# A minibinder on a Knr4/Smi1-like protein

We begin with a 73-residue minibinder that lays its second and third helices across its target, a Knr4/Smi1-like domain-containing protein from Bacillaceae. The structures are models, and every verdict on whether binding rises, falls or holds comes from computation rather than measurement.

The starting design: MILSYEEIYKYMLEGIESVDFDEDNEIYYKELKYLADRAKEALEDGNEKKIDFISYRVVKRFLIVLDYYRKRR

The target: MSKPSIANVLSGLKNRLGDTNSLTIQSSDGHLFDMSFKFNAPIDEDVLNTYESLPEDYKNFLRLHNGTEFFSWEYGTLFAVHSLEEAVSILEKVKTGDYVPMEYKDDWFPIGYVQDIGGLYIDLSSDKNHLILMGIPVYDLLCDFPAWLDRMIRVNGEMYWEWASKEL

Predicted complex (target, then binder):
Amino acid sequence: MSKPSIANVLSGLKNRLGDTNSLTIQSSDGHLFDMSFKFNAPIDEDVLNTYESLPEDYKNFLRLHNGTEFFSWEYGTLFAVHSLEEAVSILEKVKTGDYVPMEYKDDWFPIGYVQDIGGLYIDLSSDKNHLILMGIPVYDLLCDFPAWLDRMIRVNGEMYWEWASKEL
Amino acid sequence: MILSYEEIYKYMLEGIESVDFDEDNEIYYKELKYLADRAKEALEDGNEKKIDFISYRVVKRFLIVLDYYRKRR
Repeated sequence: MSKPSIANVLSGLKNRLGDTNSLTIQSSDGHLFDMSFKFNAPIDEDVLNTYESLPEDYKNFLRLHNGTEFFSWEYGTLFAVHSLEEAVSILEKVKTGDYVPMEYKDDWFPIGYVQDIGGLYIDLSSDKNHLILMGIPVYDLLCDFPAWLDRMIRVNGEMYWEWASKEL
Repeated sequence: MILSYEEIYKYMLEGIESVDFDEDNEIYYKELKYLADRAKEALEDGNEKKIDFISYRVVKRFLIVLDYYRKRR
């Protein structure tokens, strides 16, 4: 089986949400939380065509939704994908020094965030296009955007990369 | 964990005090402070479900950041 496509990942999620764009998750403590999702309108293709270097899978997401908030509740949004406009604004701040991340390389393109950790970037320097999570520490998530998104949806926004340590 | 959330928050403040505050460590101090403030917000809200959810995620993140700071040398 090939890795998941963006369209299939989002279709699977939307089938679970129903017409309220929400679902209930259960925390590890057993509490139930109603989480909502915000799916922005598709990006204008003319805008997208000016960004040839971006990975096709990420562009396919933007063609469906120019930004999305995943698992939103009263105290925030567990993770999000930026609109392209927001992404470019963040990139400009990083490049001008108005925002100084813990670590940065010129080929890292911001695409979103994980609440209480940091910004999510695509590493454009490699055809693998691994996601980098700009937190403390900086994580190479060792997967591309479609694979990461599929995993995050499956684990209801949990910070799964921290499960492997089990040191806490 | 047997500690109350108020006791956990006090522990978080003690952890922040252990960070050498200077230009090289400012990023760690700011992140730990942010996470502690998130925990404090949940305590002040008083909703037990929200306190449990936020405190679990935020306290775990706090401990990871603090451990990384202590082991970075």

Helix 2 runs past the target's loop residues Y75, D116 and I136. Helix 3 sets F53 on strand residues including the target's F33, W73 and L78, then continues toward its E162. Each variant carries binder mutations and is compared with the working design, the best so far.

## The acidic loops and their neighbours

We try Y28E/K50S/R57Q, and it is a much poorer predicted binder. In the starting design, Y28 rests on the target's M102 and I136, K50 pairs with its E74, and R57 lies on its M159. The variant has no reliable pose, so we cannot tell which loss matters.

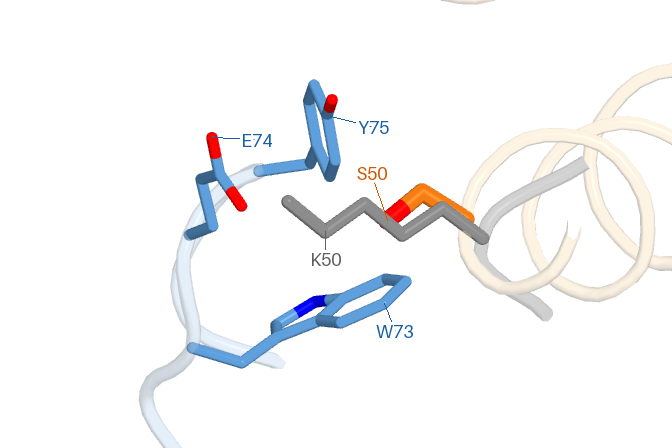
K50S beside the target's W73, E74 and Y75, with the old side chain gray, the new one orange and target residues blue. In every panel, a dashed line is a polar contact in that particular model; some don't hold up in repeat predictions, and the text doesn't count them.

A42P leaves predicted binding about where it was, and we keep alanine. The alanine has no lasting contact, and proline only grazes the target's Y75.

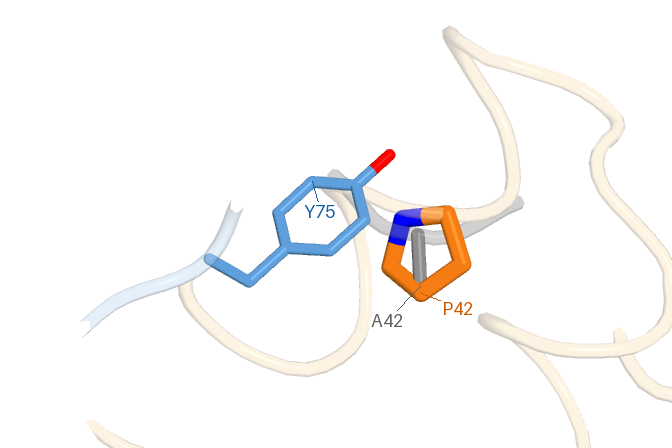
A42P near the target's Y75.

R38S/D45R/K49Q is predicted to weaken binding. D45R turns a like-charge encounter with the target's E74 into a salt bridge, which looks helpful. But serine gives up R38's salt bridge to the target's D116 and hydrogen bond to its Y75 backbone, while Q49 loses the target's L32 and F33. Those losses probably outweigh the new pair.

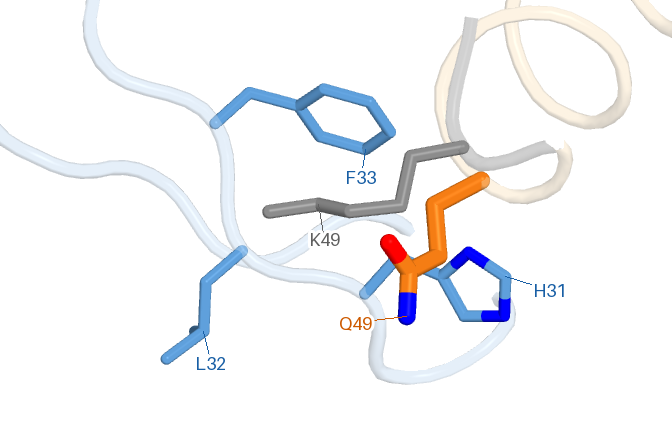
K49Q with the target's H31, L32 and F33.

With E31Q/I64L, predicted binding is essentially unchanged, and neither mutation is kept. Glutamine adds a hydrogen bond to the target's D116 backbone, while leucine withdraws from its L168 and only brushes E162. The effects may cancel, or both may be small.

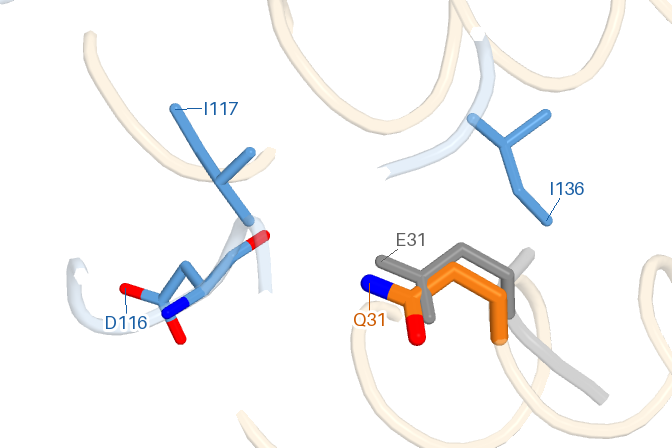
E31Q with the target's D116, I117 and I136.

R38W/R57E is predicted to weaken binding sharply. No dependable pose emerges. Tryptophan cannot replace R38's salt bridge, and the pair strips two positive charges and adds a negative one opposite an acidic surface, a plausible cause.

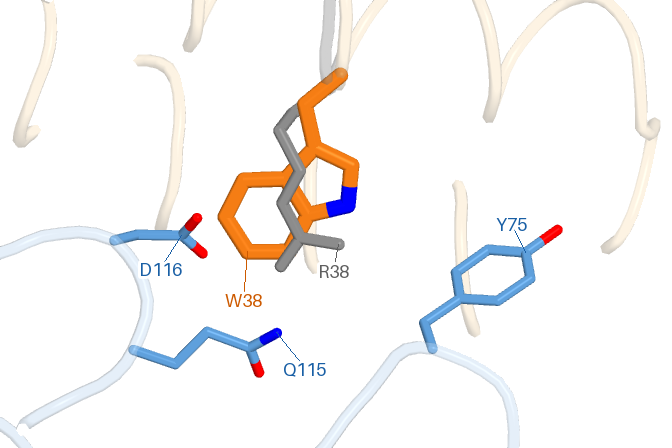
R38W laid onto the earlier design's pose, with the target's Y75, Q115 and D116.

E31R/Y56N is a better predicted binder and becomes the working design. Arginine still lies against the target's I136, now with a charge that should suit nearby D116. Where Y56 hardly reaches the target's S28, asparagine hydrogen-bonds to its D29. Either mutation could be responsible.

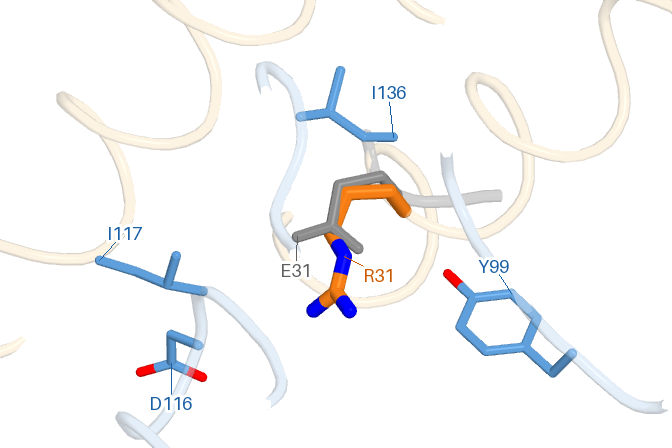
E31R with the target's Y99, D116, I117 and I136.

## The strands and the flanking contacts

L35F/K50Y/D52Q makes no real difference to predicted binding, so we set it aside. The new rings touch what their predecessors touch: the target's D116 for F35, its W73 and Y75 for Y50. Glutamine removes a negative charge beside the target's D29 but forfeits a hydrogen bond to its H31, perhaps an even trade.

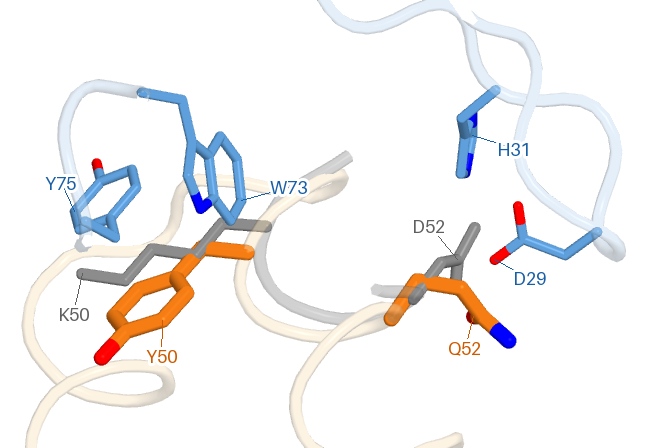
D52Q and K50Y with the target's D29, H31, W73 and Y75.

Y28W/F53D/I64V is a far poorer predicted binder. Tryptophan adds contact with the target's M102, and position 64 stays marginal. The likely culprit is F53D: a ring spanning the target's S27, F33, W73 and L78 becomes a short acid reaching only W73, and a charge is costly on a greasy patch.

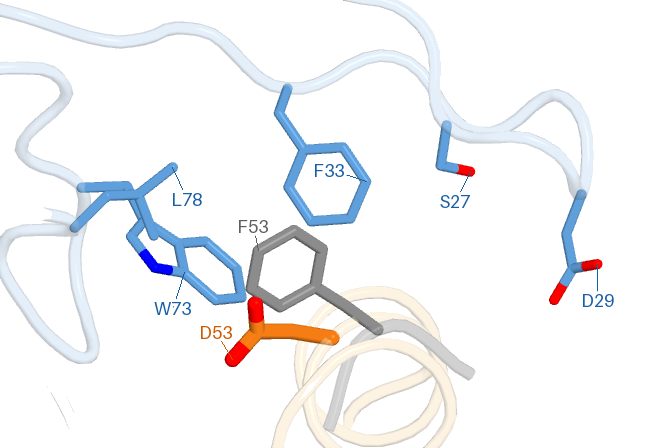
F53D with the target's S27, D29, F33, W73 and L78.

Y34L/R38H/V65P is predicted to weaken binding greatly. The model finds no convincing placement. Both Y34 and R38 normally bond to the target's D116, and V65 rests on its I136. Proline may also distort helix 3, so several explanations compete.

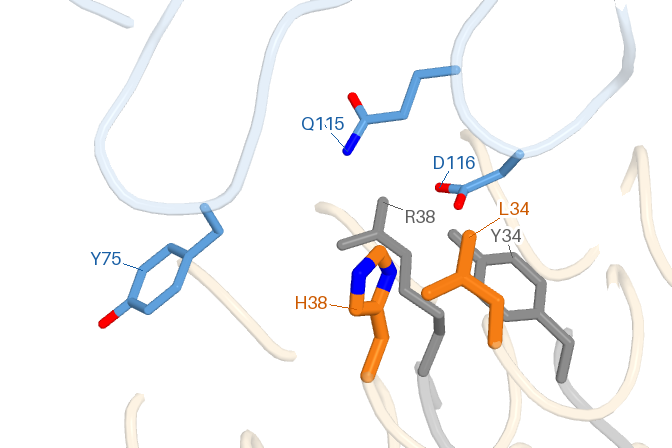
R38H and Y34L with the target's Y75, Q115 and D116.

For I27Y/F53V/R61N, the prediction is much weaker binding. Position 27 shifts from the target's P101 to its I136. Valine keeps the target's F33 and W73 but misses S27 and L78, suggesting that this patch needs size as well as hydrophobicity. Asparagine also loses R61's salt bridge to the target's E162, so the blame may be shared.

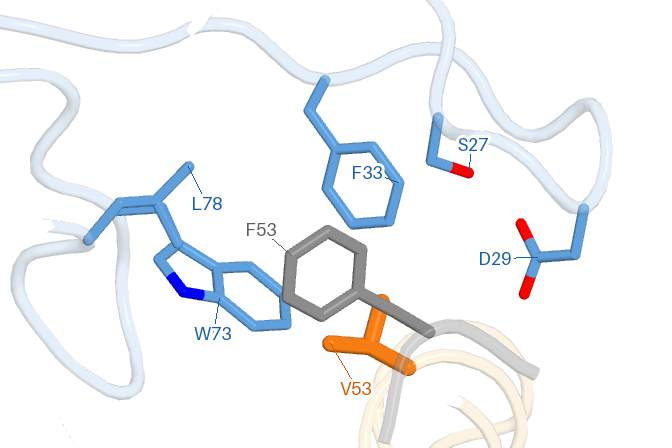
F53V with the target's S27, D29, F33, W73 and L78.

## Helix 2 and the surface around the target's D116

A42P, now on the updated working design, has no appreciable effect on predicted binding and is not adopted. Neither side chain holds a steady contact with the target.

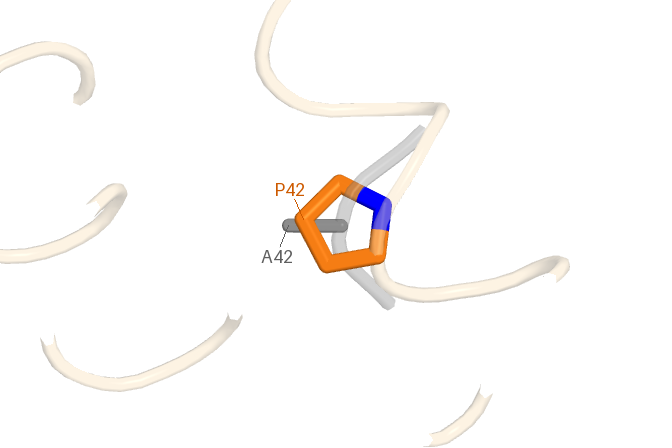
A42P, with no target residue close enough to draw.

R38I/R57W/Y68N is a much poorer predicted binder. It cannot be positioned with confidence. Hydrophobic side chains replace R38 and R57, the latter a hydrogen-bond donor to the backbone of the target's Q115 and G157. We also remove the ring covering the target's M102, I136 and P137.

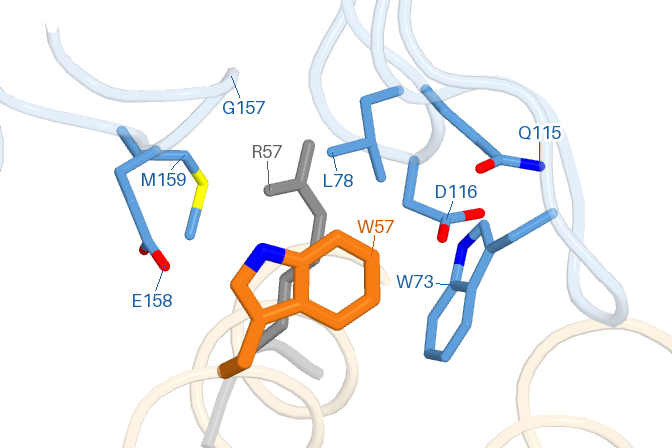
R57W with the target's W73, L78, Q115, D116, G157 and M159.

A39L is predicted to strengthen binding, and we carry it forward. Neither residue has a steady target contact, yet R38 now leans on the target's Q115 and R57 gains a salt bridge to its D116. Leucine may help by settling the binder's own helices, though that is an inference.

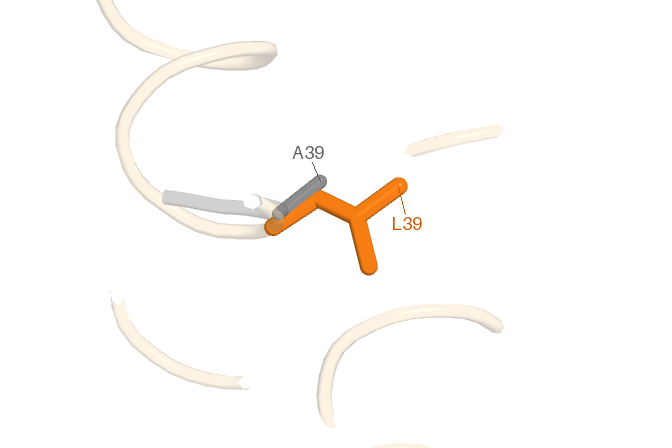
A39L, with no target residue close enough to draw.

D45V/R57F is predicted to weaken binding severely. Valine removes a like charge near the target's E74, along with a hydrogen bond to its Y75. Phenylalanine still meets the target's M159 but loses the bonds to its Q115 and D116. Packing alone seems a poor substitute for this arginine.

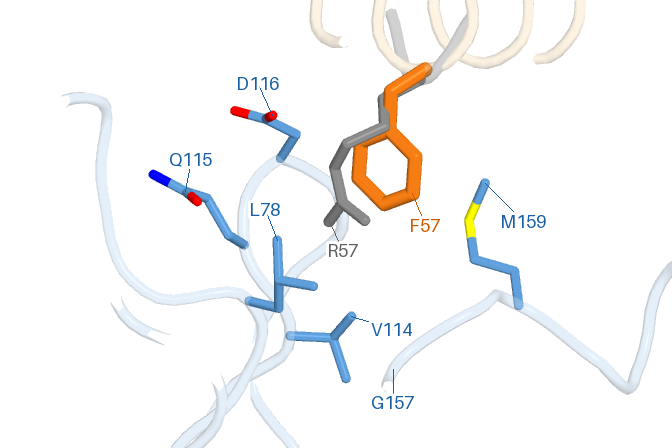
R57F with the target's L78, V114, Q115, D116, G157 and M159.

E41K/A42P/D52S is a better predicted binder, and all three mutations join the working design. K41 and P42 settle against the target's Y75, previously only grazed. Serine trades contact with the target's H31 for a hydrogen bond to its D29, where aspartate places like charge against like. Y34 lets go of the target's D116, evidently at a tolerable cost. Since proline alone is neutral in earlier backgrounds, shedding two acids may matter more, but neither is tested separately.

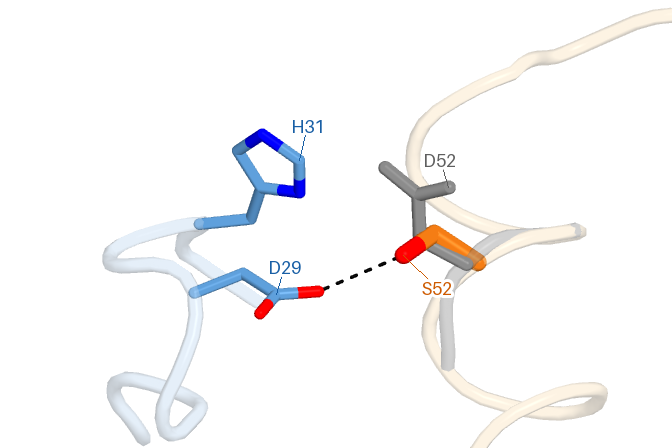
D52S with the target's D29 and H31.

## The charge pairs at the target's D116 and E162

R38N/R61I is predicted to weaken binding by a wide margin. Asparagine retains a hydrogen bond to the target's D116, and isoleucine nestles against its D116, I117 and M159. However, both arginines' salt bridges disappear, as does R57's, and neutral contacts apparently do not compensate.

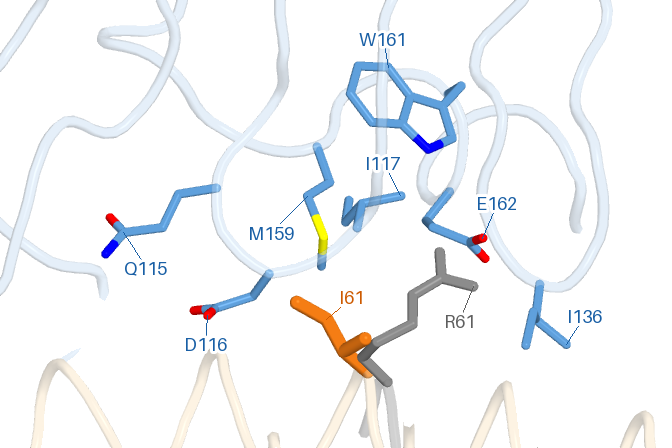
R61I with the target's Q115, D116, I117, I136, M159 and E162.

L35Y/R38Y is a far poorer predicted binder. Y35 adds a hydrogen bond to the target's D116 backbone, and Y38 preserves the one to its Y75 backbone. Missing are R38's salt bridge and its hold on the target's Q115. As L35F is tolerated in an earlier combination, the lost arginine is the likelier cause.

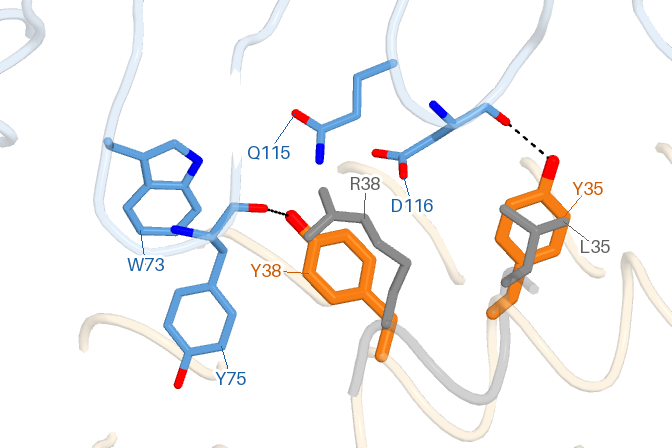
R38Y and L35Y with the target's W73, Y75, Q115 and D116.

P42V/R61K/Y68W holds predicted binding roughly level, and the working design stands. Valine still touches the target's Y75, lysine preserves the salt bridge to its E162, and tryptophan covers its I136 and P137, though not M102. Each replacement seems to do much the same job as before.

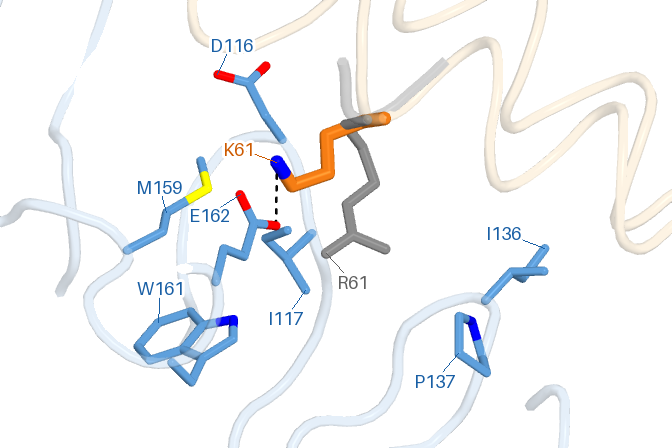
R61K with the target's D116, I117, I136, M159 and E162.

## The whole interface

The best design overall carries E31R/A39L/E41K/A42P/D52S/Y56N. It is a far better predicted binder than the start, with a confidently modelled interface.

Its sequence: MILSYEEIYKYMLEGIESVDFDEDNEIYYKRLKYLADRLKKPLEDGNEKKISFISNRVVKRFLIVLDYYRKRR

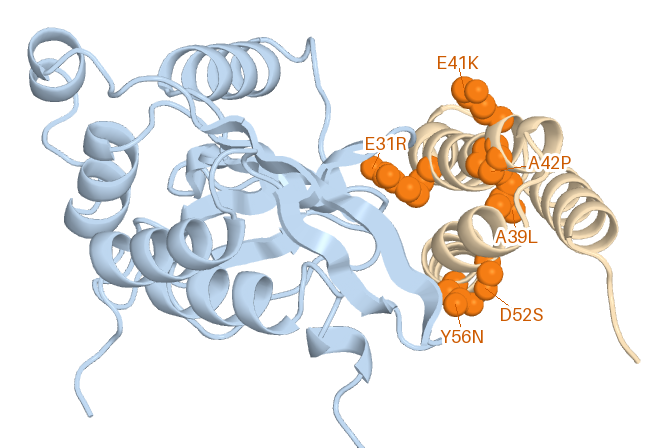
The final complex, with the target pale blue, the binder pale orange and side chains that differ from the start as orange spheres.

So what does this target want? The predictions favor a large hydrophobic ring at binder position 53, covering the target's strands around F33, W73 and L78. They favor arginine at 38 and 57, pairing with the target's D116 and bonding to nearby backbone, and arginine or lysine at 61, facing its E162. Every variant replacing R38 or R57 is a poorer predicted binder, although each carries other mutations too.

Around that core, the models favor short, neutral hydrogen-bonding residues at 52 and 56 beside the target's D29, and basic residues in place of acids at 31 and 41, all supported only in combination. Leucine at 39 helps on its own, without steady contact with the target. An aromatic ring at 68 fits over the target's I136 and P137, and position 42 accepts alanine, proline or valine. The predictions argue against shrinking or charging F53, adding acid opposite the acidic loops, and trading the central positive charges for neutral side chains, even ones that pack or hydrogen-bond well.